# Single edits to a minibinder against a bacterial YCII-related domain-containing protein

The target was a bacterial YCII-related domain-containing protein.

Target sequence: MYIVNLNYIKEVSEVEKHLEEHIKFLEKYYEMGKFICSGRKNPRTGGVILLNAESLSEVEKIILEDPFNINEIAEYEITEFFPTKYNKNFKIFVE

Starting minibinder sequence: NNYNFDRDFDEFMEFVAGLSVEERVAEYDAELRRAGALLDELRAKARRTGRLRDYLTLKGAHRYVQRVLREFQLFKQRNGLVDEEKDRHAF

The two are predicted to dock like this:
């Protein structure tokens, strides 16, 4: 399971210009069942995406499709982790 | 062409600490424009040279911009300058 930490490198006004395209990118991968949840950081410095993928290489390819990456709005950090404890309602996402 | 981004951050924070709310907004905006232009320059240089040193400098500049952006957002929150309405849930 992967955490993608998305950090803005441009001001929020620039982020807003690409936000609709970014939302469509998120919707694509939610429909594919890859994205589990995502959200805005506080303070608004970026976002976090929780996802399932077969490999780190797949996660890297997914990130290349993000309009925020294409337009140099954000930098990305990827962490792989293996859930060992989770709420019973989360079990459907754990492999 | 030696960069000290930790010193640059400390100096910028010290500079804005004595300013009014309106003056701080203007100076954060100016600094982010300057740092954005520097990122573009450093990115182009790293791509051109392929040198590890140039990629490390670019990475330092990314971290600098991220630190300034974070402090600007915290400052805006402290002074009621952010829109925290529910209809803005995307990132």
């Amino acid at each position: 399971m992967y955490i993608v930490n998305l950090n803005y490198i441009k001001e929020v006004s620039e982020v807003e210009k690409h936000l609709e395209e970014h939302i469509k990118f998120l919707e694509k991968y939610y429909e594919m069942g890859k994205f589990i949840c995502s959200g805005r950081k506080n303070p608004r410095t970026g976002g976090v995406i929780l996802l399932n993928a077969e490999s780190l290489s797949e996660v890297e390819k997914i990130i290349l499709e993000d309009p925020f990456n294409i337009n140099e709005i954000a930098e990305y950090e990827i962490t792989e982790f293996f859930p060992t404890k989770y709420n019973k309602n989360f079990k459907i996402f754990v492999e | 062409n030696n960069y000290n981004f930790d010193r640059d951050f400390d100096e910028f924070m010290e500079f804005v600490a004595g300013l009014s709310v309106e003056e701080r907004v203007a100076e954060y905006d100016a600094e982010l424009r300057r740092a954005g232009a520097l990122l573009d320059e450093l990115r182009a240089k790293a791509r051109r040279t392929g040198r590890l040193r140039d990629y490390l400098t670019l990475k330092g500049a990314h971290r600098y911009v991220q630190r300034v952006l974070r402090e600007f957002q915290l400052f805006k929150q402290r002074n009621g300058l952010v829109d925290e309405e529910k209809d803005r849930h995307a990132f």

All structures here were predicted, and every binding outcome was computed from their interfaces rather than measured.

1. It would seem from the prediction that R43Y left affinity for the target much lower. Arg43, in the binder's second helix, had packed against the target's Glu72 and formed a salt bridge with it. Tyrosine has no positive charge to offer that carboxylate. The variant could not be docked with confidence, so the lost charge pair was only a plausible cause. The starting design was kept.

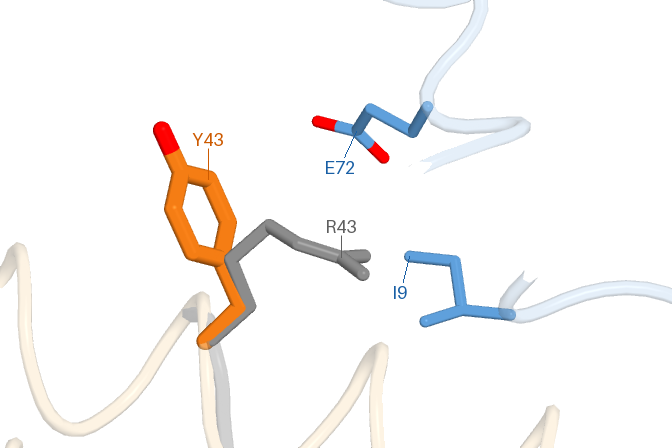
R43Y laid onto the earlier design's pose, with the old side chain in gray, the new one in orange and the target's Ile9 and Glu72 in blue. Here and below, any dashes link polar atoms that lie close in one sampled model; the text counts only contacts that most of the models share.

2. The R70S variant was predicted to bind the target less well. Arg70, in the binder's third helix, had lain against the target's loop residues Pro43 and Thr45, which the short serine hardly reached. The binder's Gln73 gained a hydrogen bond to the backbone of target Arg44, but this apparently did not make up for the lost packing. The edit was dropped.

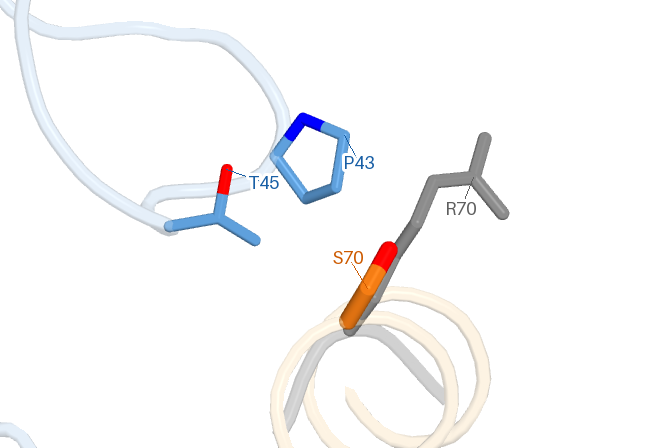
R70S beside the target's Pro43 and Thr45.

3. With the starting design as the baseline, Q73W kept predicted affinity about level. Gln73, in the binder's third helix, had rested on target Pro43, and the larger tryptophan covered Val12 and Arg44 as well. However, the binder lost the hydrogen bonds from His62 to target Glu75 and from Gln77 to target Asn42, and its Gln66 came off target Ile9. Gains and losses may have cancelled, and the edit was not kept.

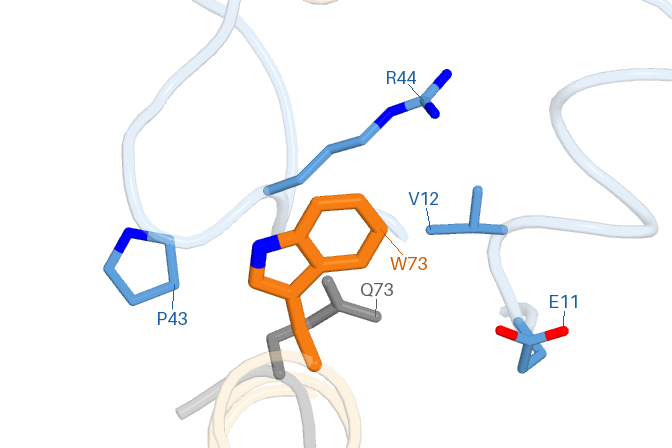
Q73W with the target's Glu11, Val12, Pro43 and Arg44.

4. Binding was modelled for V65F, which helped. Valine at this third-helix position had touched only the target's Ile9, whereas phenylalanine spread across Tyr8, Ile9 and Lys10, a broader contact that probably contributed to the gain. The binder's Leu39 now met target Ile9, its Asp40 paired with target Lys10, and its Gln66 hydrogen-bonded to the backbone of target Tyr8. Binder Gln66 and Leu69 left Ile9, and binder His62 lost its bond to target Glu75. This variant became the best design so far.

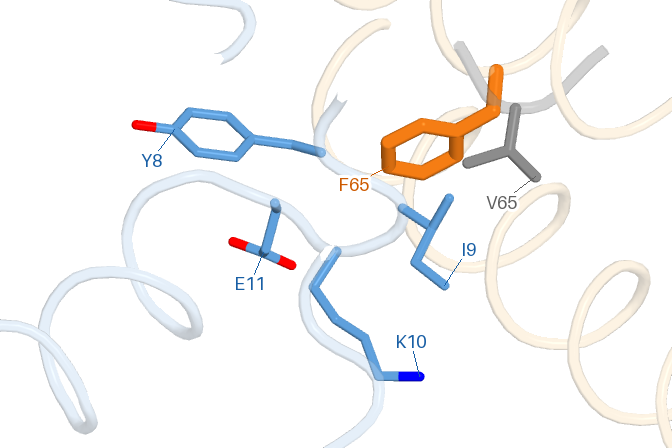
V65F with the target's Tyr8, Ile9, Lys10 and Glu11.

5. When L39G was introduced, the predicted complex was much tighter. Leu39, in the binder's second helix, had packed against target Ile9, while glycine made no lasting contact. Elsewhere, the binder's Lys59 formed a salt bridge with target Glu75, and its His62 regained the hydrogen bond to that residue. Glycine usually destabilizes a helix, but removing bulk from a site shared with binder Phe65 may have let the helices settle closer to the target. The variant, carrying V65F+L39G, became the best design so far.

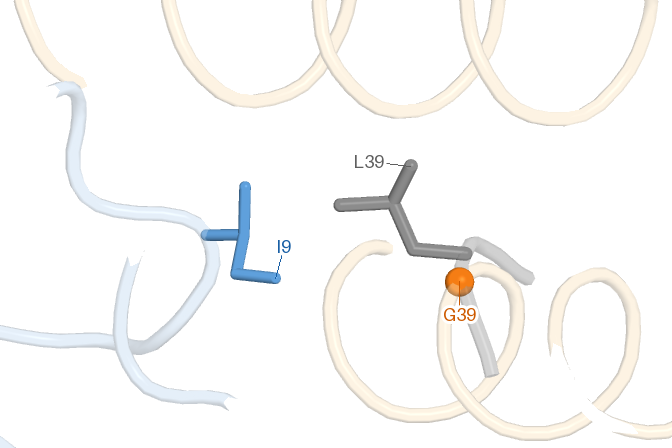
L39G beside the target's Ile9.

6. It would seem that G36A left computed affinity about where it was. Gly36, in the binder's second helix, had only grazed the target's Ile9 and Lys10, and alanine's methyl group packed against Lys10. The binder's Gln66 also exchanged its hydrogen bonds to the backbone of target Tyr8 and Thr45 for one to Glu75. The small added contact brought no net advantage, and the edit was set aside.

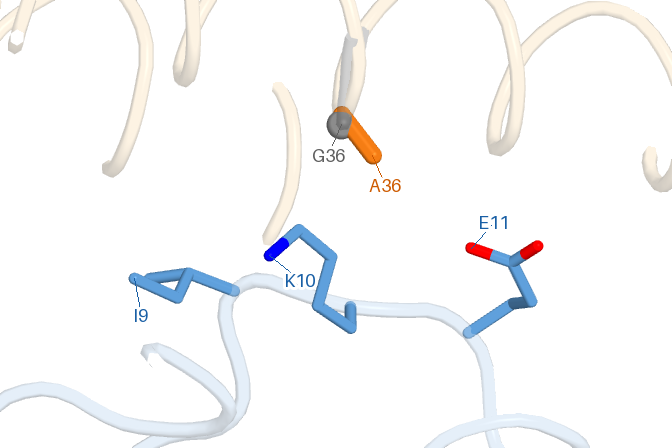
G36A with the target's Ile9, Lys10 and Glu11.

7. The Q77Y variant bound the target far worse in the prediction. Gln77, in the binder's third helix, had hydrogen-bonded to target Asn42, and tyrosine found no steady partner. A flexible amide probably suited this polar loop residue better than a rigid ring did. Binder Gln66 again switched to target Glu75, and the backbone of binder Phe91 lost its bond to target Arg44, while that of binder Ala90 gained one to target Arg40. Gln77 was retained.

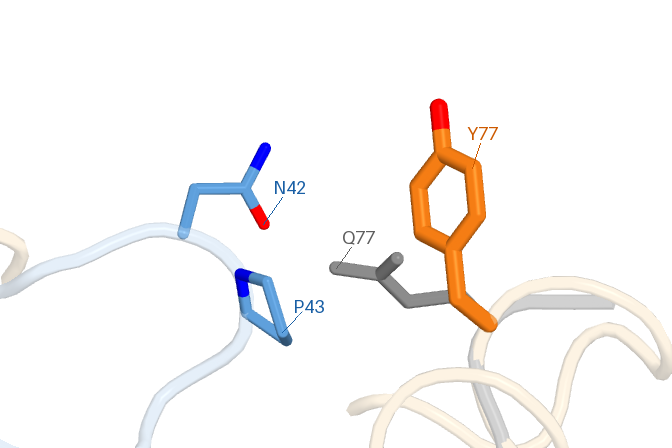
Q77Y near the target's Asn42 and Pro43.

8. Relative to the best design so far, L69E sharply lowered predicted affinity. Leu69, in the binder's third helix, had packed against the target's Tyr8 and Thr45. No reliable pose emerged for the variant, so its contacts could not be read. Glutamate would put a charge where a nonpolar side chain had been sheltered, and stripping water from a carboxylate is costly without a partner. The edit was discarded.

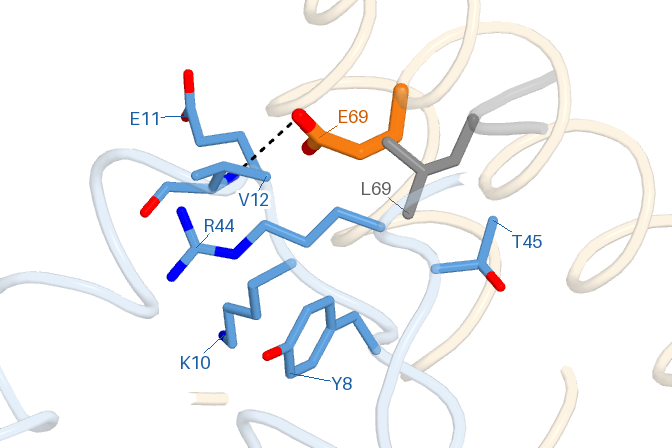
L69E with the target's Tyr8, Lys10, Glu11, Val12, Arg44 and Thr45.

9. Binding was computed for A90E, which neither helped nor hurt appreciably. Ala90, in the binder's C-terminal loop, had touched Leu19 and Ile23 on a target helix. Glutamate kept the Ile23 contact and bonded to target Arg40 through its backbone. The neighboring binder Phe91 traded backbone bonds with target Tyr8 and Arg44 for one with His22, and came off Phe68. The tail seemed able to rearrange at little cost, and the edit was not adopted.

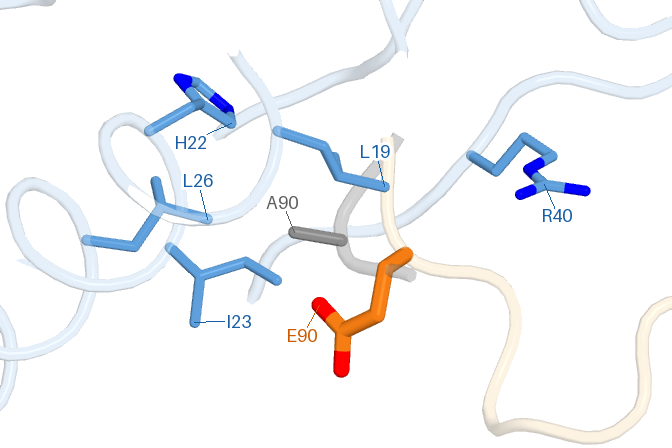
A90E with the target's Leu19, His22, Ile23, Leu26 and Arg40.

10. When R43L was introduced, the modelled complex was weaker. Leucine still packed against target Glu72 and removed the binder's positive charge from the vicinity of target Lys10, but it could not form arginine's salt bridge. Binder Gln66 also moved to target Glu75. Together with R43Y, this suggested that Glu72 called for an opposite charge and that packing alone was insufficient. Arg43 stayed in the binder.

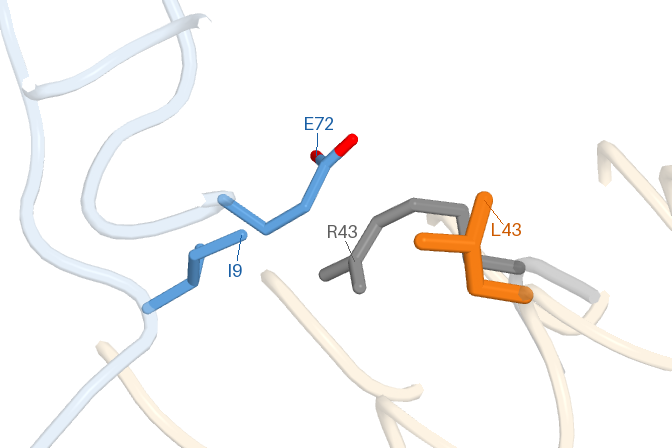
R43L with the target's Ile9 and Glu72.

11. It would seem from the model that Q66F left affinity lower. Gln66, in the binder's third helix, had packed on target Asn7 and hydrogen-bonded to the backbone of Tyr8 and Thr45. Phenylalanine lay against Asn7 and Thr45 but had no polar group for such bonds. Binder Phe91 also lost its links to target Arg44 and Phe68. Since G36A had tolerated a change of partner for Gln66, having some polar partner may have mattered more than which one. The edit was dropped.

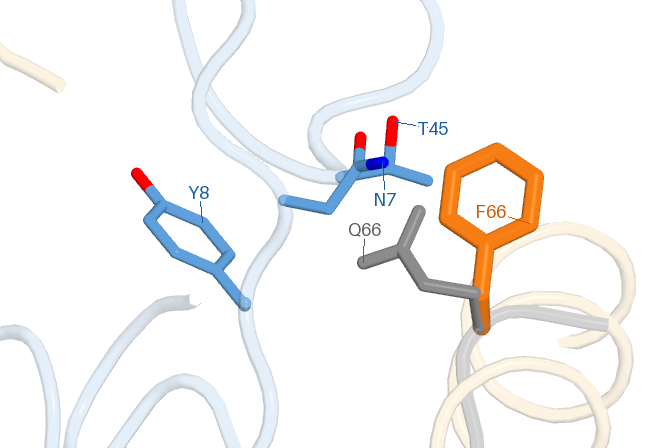
Q66F with the target's Asn7, Tyr8 and Thr45.

12. The F91R variant was expected to bind the target worse. Phe91, the binder's last residue, had filled a pocket lined by the target's Leu6, His22, Leu26, Ser38, Gly39, Gly47, Ile49 and Phe68, with backbone bonds to Tyr8 and Arg44. Arginine held no stable contact, probably because a long, charged side chain was a poor match for the largely nonpolar lining. Binder Ala90 also left target Ile23, and binder Gln66 switched to target Glu75. Phe91 was kept.

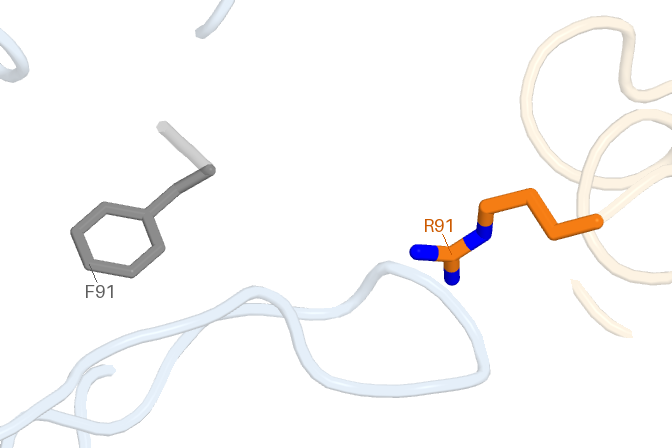
F91R with the old binder laid onto the new pose, where no target residue is close enough to be drawn.

13. With the best design so far as the baseline, F91E lowered predicted affinity. Unlike arginine, glutamate stayed in the target's pocket, hydrogen-bonding to His22, Ser38 and the backbone of Gly39, and packing against Leu26 and Gly47 among others. It lacked the ring's contacts with target Leu6, Ile49 and Phe68, and binder Gln66 made its familiar switch. New polar bonds apparently could not repay the lost hydrophobic packing and the cost of burying a charge. The edit was not carried forward.

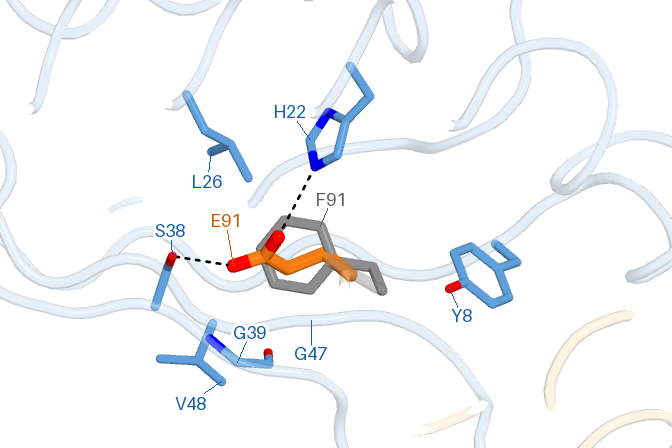
F91E with the target's Tyr8, His22, Leu26, Ser38, Gly39, Gly47 and Val48.

14. Binding was evaluated for H89L, which hurt it in the prediction. Neither histidine nor leucine at this position in the binder's tail made steady contact with the target. Binder Asp87 came to rest on target Arg40, while binder Phe91 lost its backbone bond to target Arg44 and its packing on Phe68. A90E had shed the same contacts without a penalty, so they did not readily explain the decline. His89 was retained.

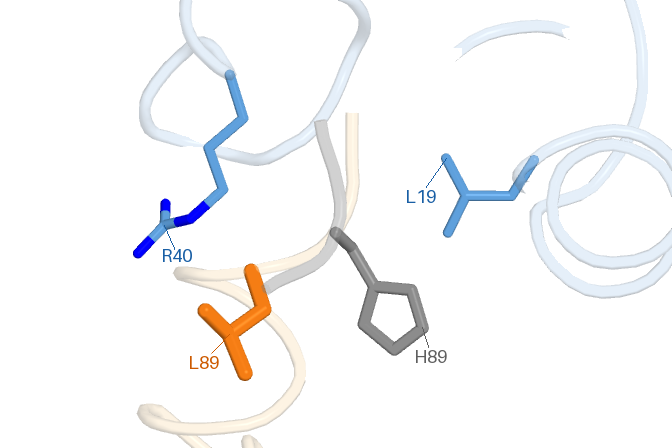
H89L near the target's Leu19 and Arg40.

15. When Q73P was introduced, the computed complex was far weaker. In the best design so far, binder Gln73 packed on target Pro43 and Arg44 and hydrogen-bonded to the Arg44 backbone. Proline kept only the Pro43 contact, and the tail shifted much as it had with A90E. Because tryptophan had been tolerated here in the starting design, the likely problem was proline itself, which lacks a backbone NH and could distort the binder's third helix. The edit was discarded.

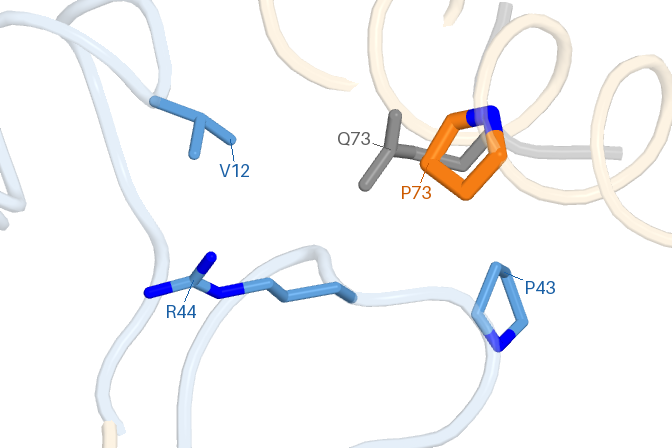
Q73P with the target's Val12, Pro43 and Arg44.

16. It would seem that K86Y left modelled affinity lower. Lys86, in the binder's tail, had scarcely brushed target Arg40, whereas tyrosine packed against it and added a backbone hydrogen bond. Binder Gln66 moved to target Glu75, but that had also happened with G36A at no net cost. The contacts therefore offered no clear reason for the decline, and the edit was not kept.

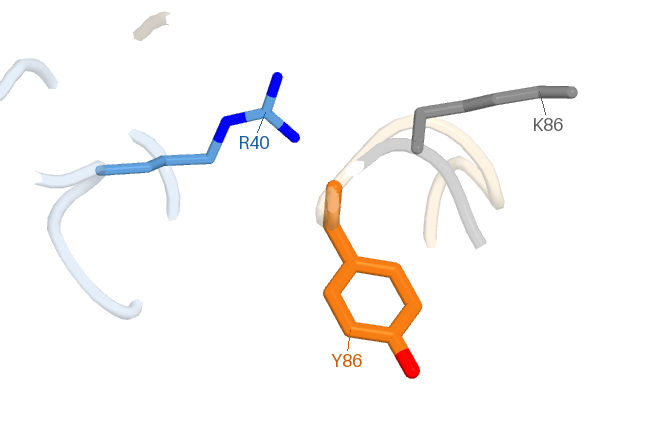
K86Y near the target's Arg40, with the old binder laid onto the new pose.

17. The L69Q variant was predicted to bind the target less well. Glutamine hydrogen-bonded to the backbone of target Lys10 but gave up leucine's packing on Tyr8 and Thr45. Binder Gln73 lost its bond to the target's Arg44 backbone, and binder Gln66 turned to target Glu75. The penalty was milder than with glutamate, consistent with a site that favored a nonpolar side chain and tolerated a negative charge poorly. Leu69 was kept.

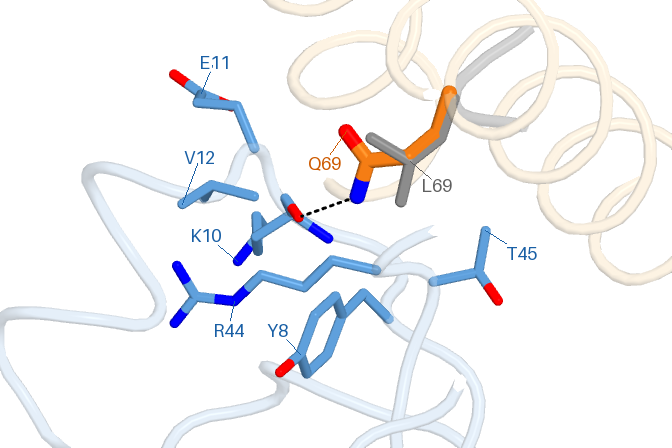
L69Q with the target's Tyr8, Lys10, Glu11, Val12, Arg44 and Thr45.

The best design overall carried V65F+L39G. It had a confidently modelled interface and was predicted to bind far better than the starting design.

Final sequence: NNYNFDRDFDEFMEFVAGLSVEERVAEYDAELRRAGALGDELRAKARRTGRLRDYLTLKGAHRYFQRVLREFQLFKQRNGLVDEEKDRHAF

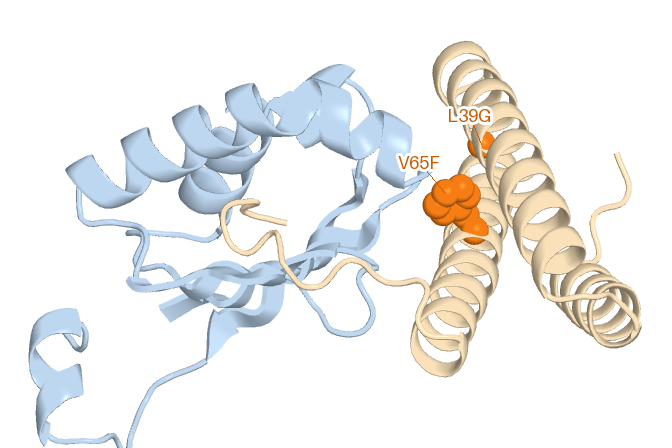
The final complex, with the target in pale blue, the binder in pale orange and the side chains that differ from the start as orange spheres.

For this target, the predictions favored nonpolar side chains at three binder positions: Phe65 across the target's Tyr8 to Lys10, Leu69 against its Tyr8 and Thr45, and Phe91 in the pocket bounded by its Leu6, Leu26, Ile49 and Phe68. With Phe65 present, they preferred glycine to leucine at binder position 39, which seemed to need room more than contact.

Around these positions, the predictions favored matched polar groups. Binder Arg43 supplied a positive charge for target Glu72, as did Arg47, while binder Lys59 and His62 engaged target Glu75, although only Arg43 among these was edited. Glutamines suited binder position 66, beside the target's Tyr8 and Thr45 backbone, and position 77, beside its Asn42. A long side chain at binder position 70 covered target Pro43.

The predictions disfavored polar or charged replacements for the binder's Leu69 and Phe91, uncharged ones for Arg43, aromatic rings at 66 and 77, a short serine at 70 and proline at 73. Hydrophobic swaps at 86 and 89 in the tail also fared worse, while the edits tried at 36 and 90 made little difference. Added contacts alone were a poor guide, since several variants gained them with no predicted improvement in binding.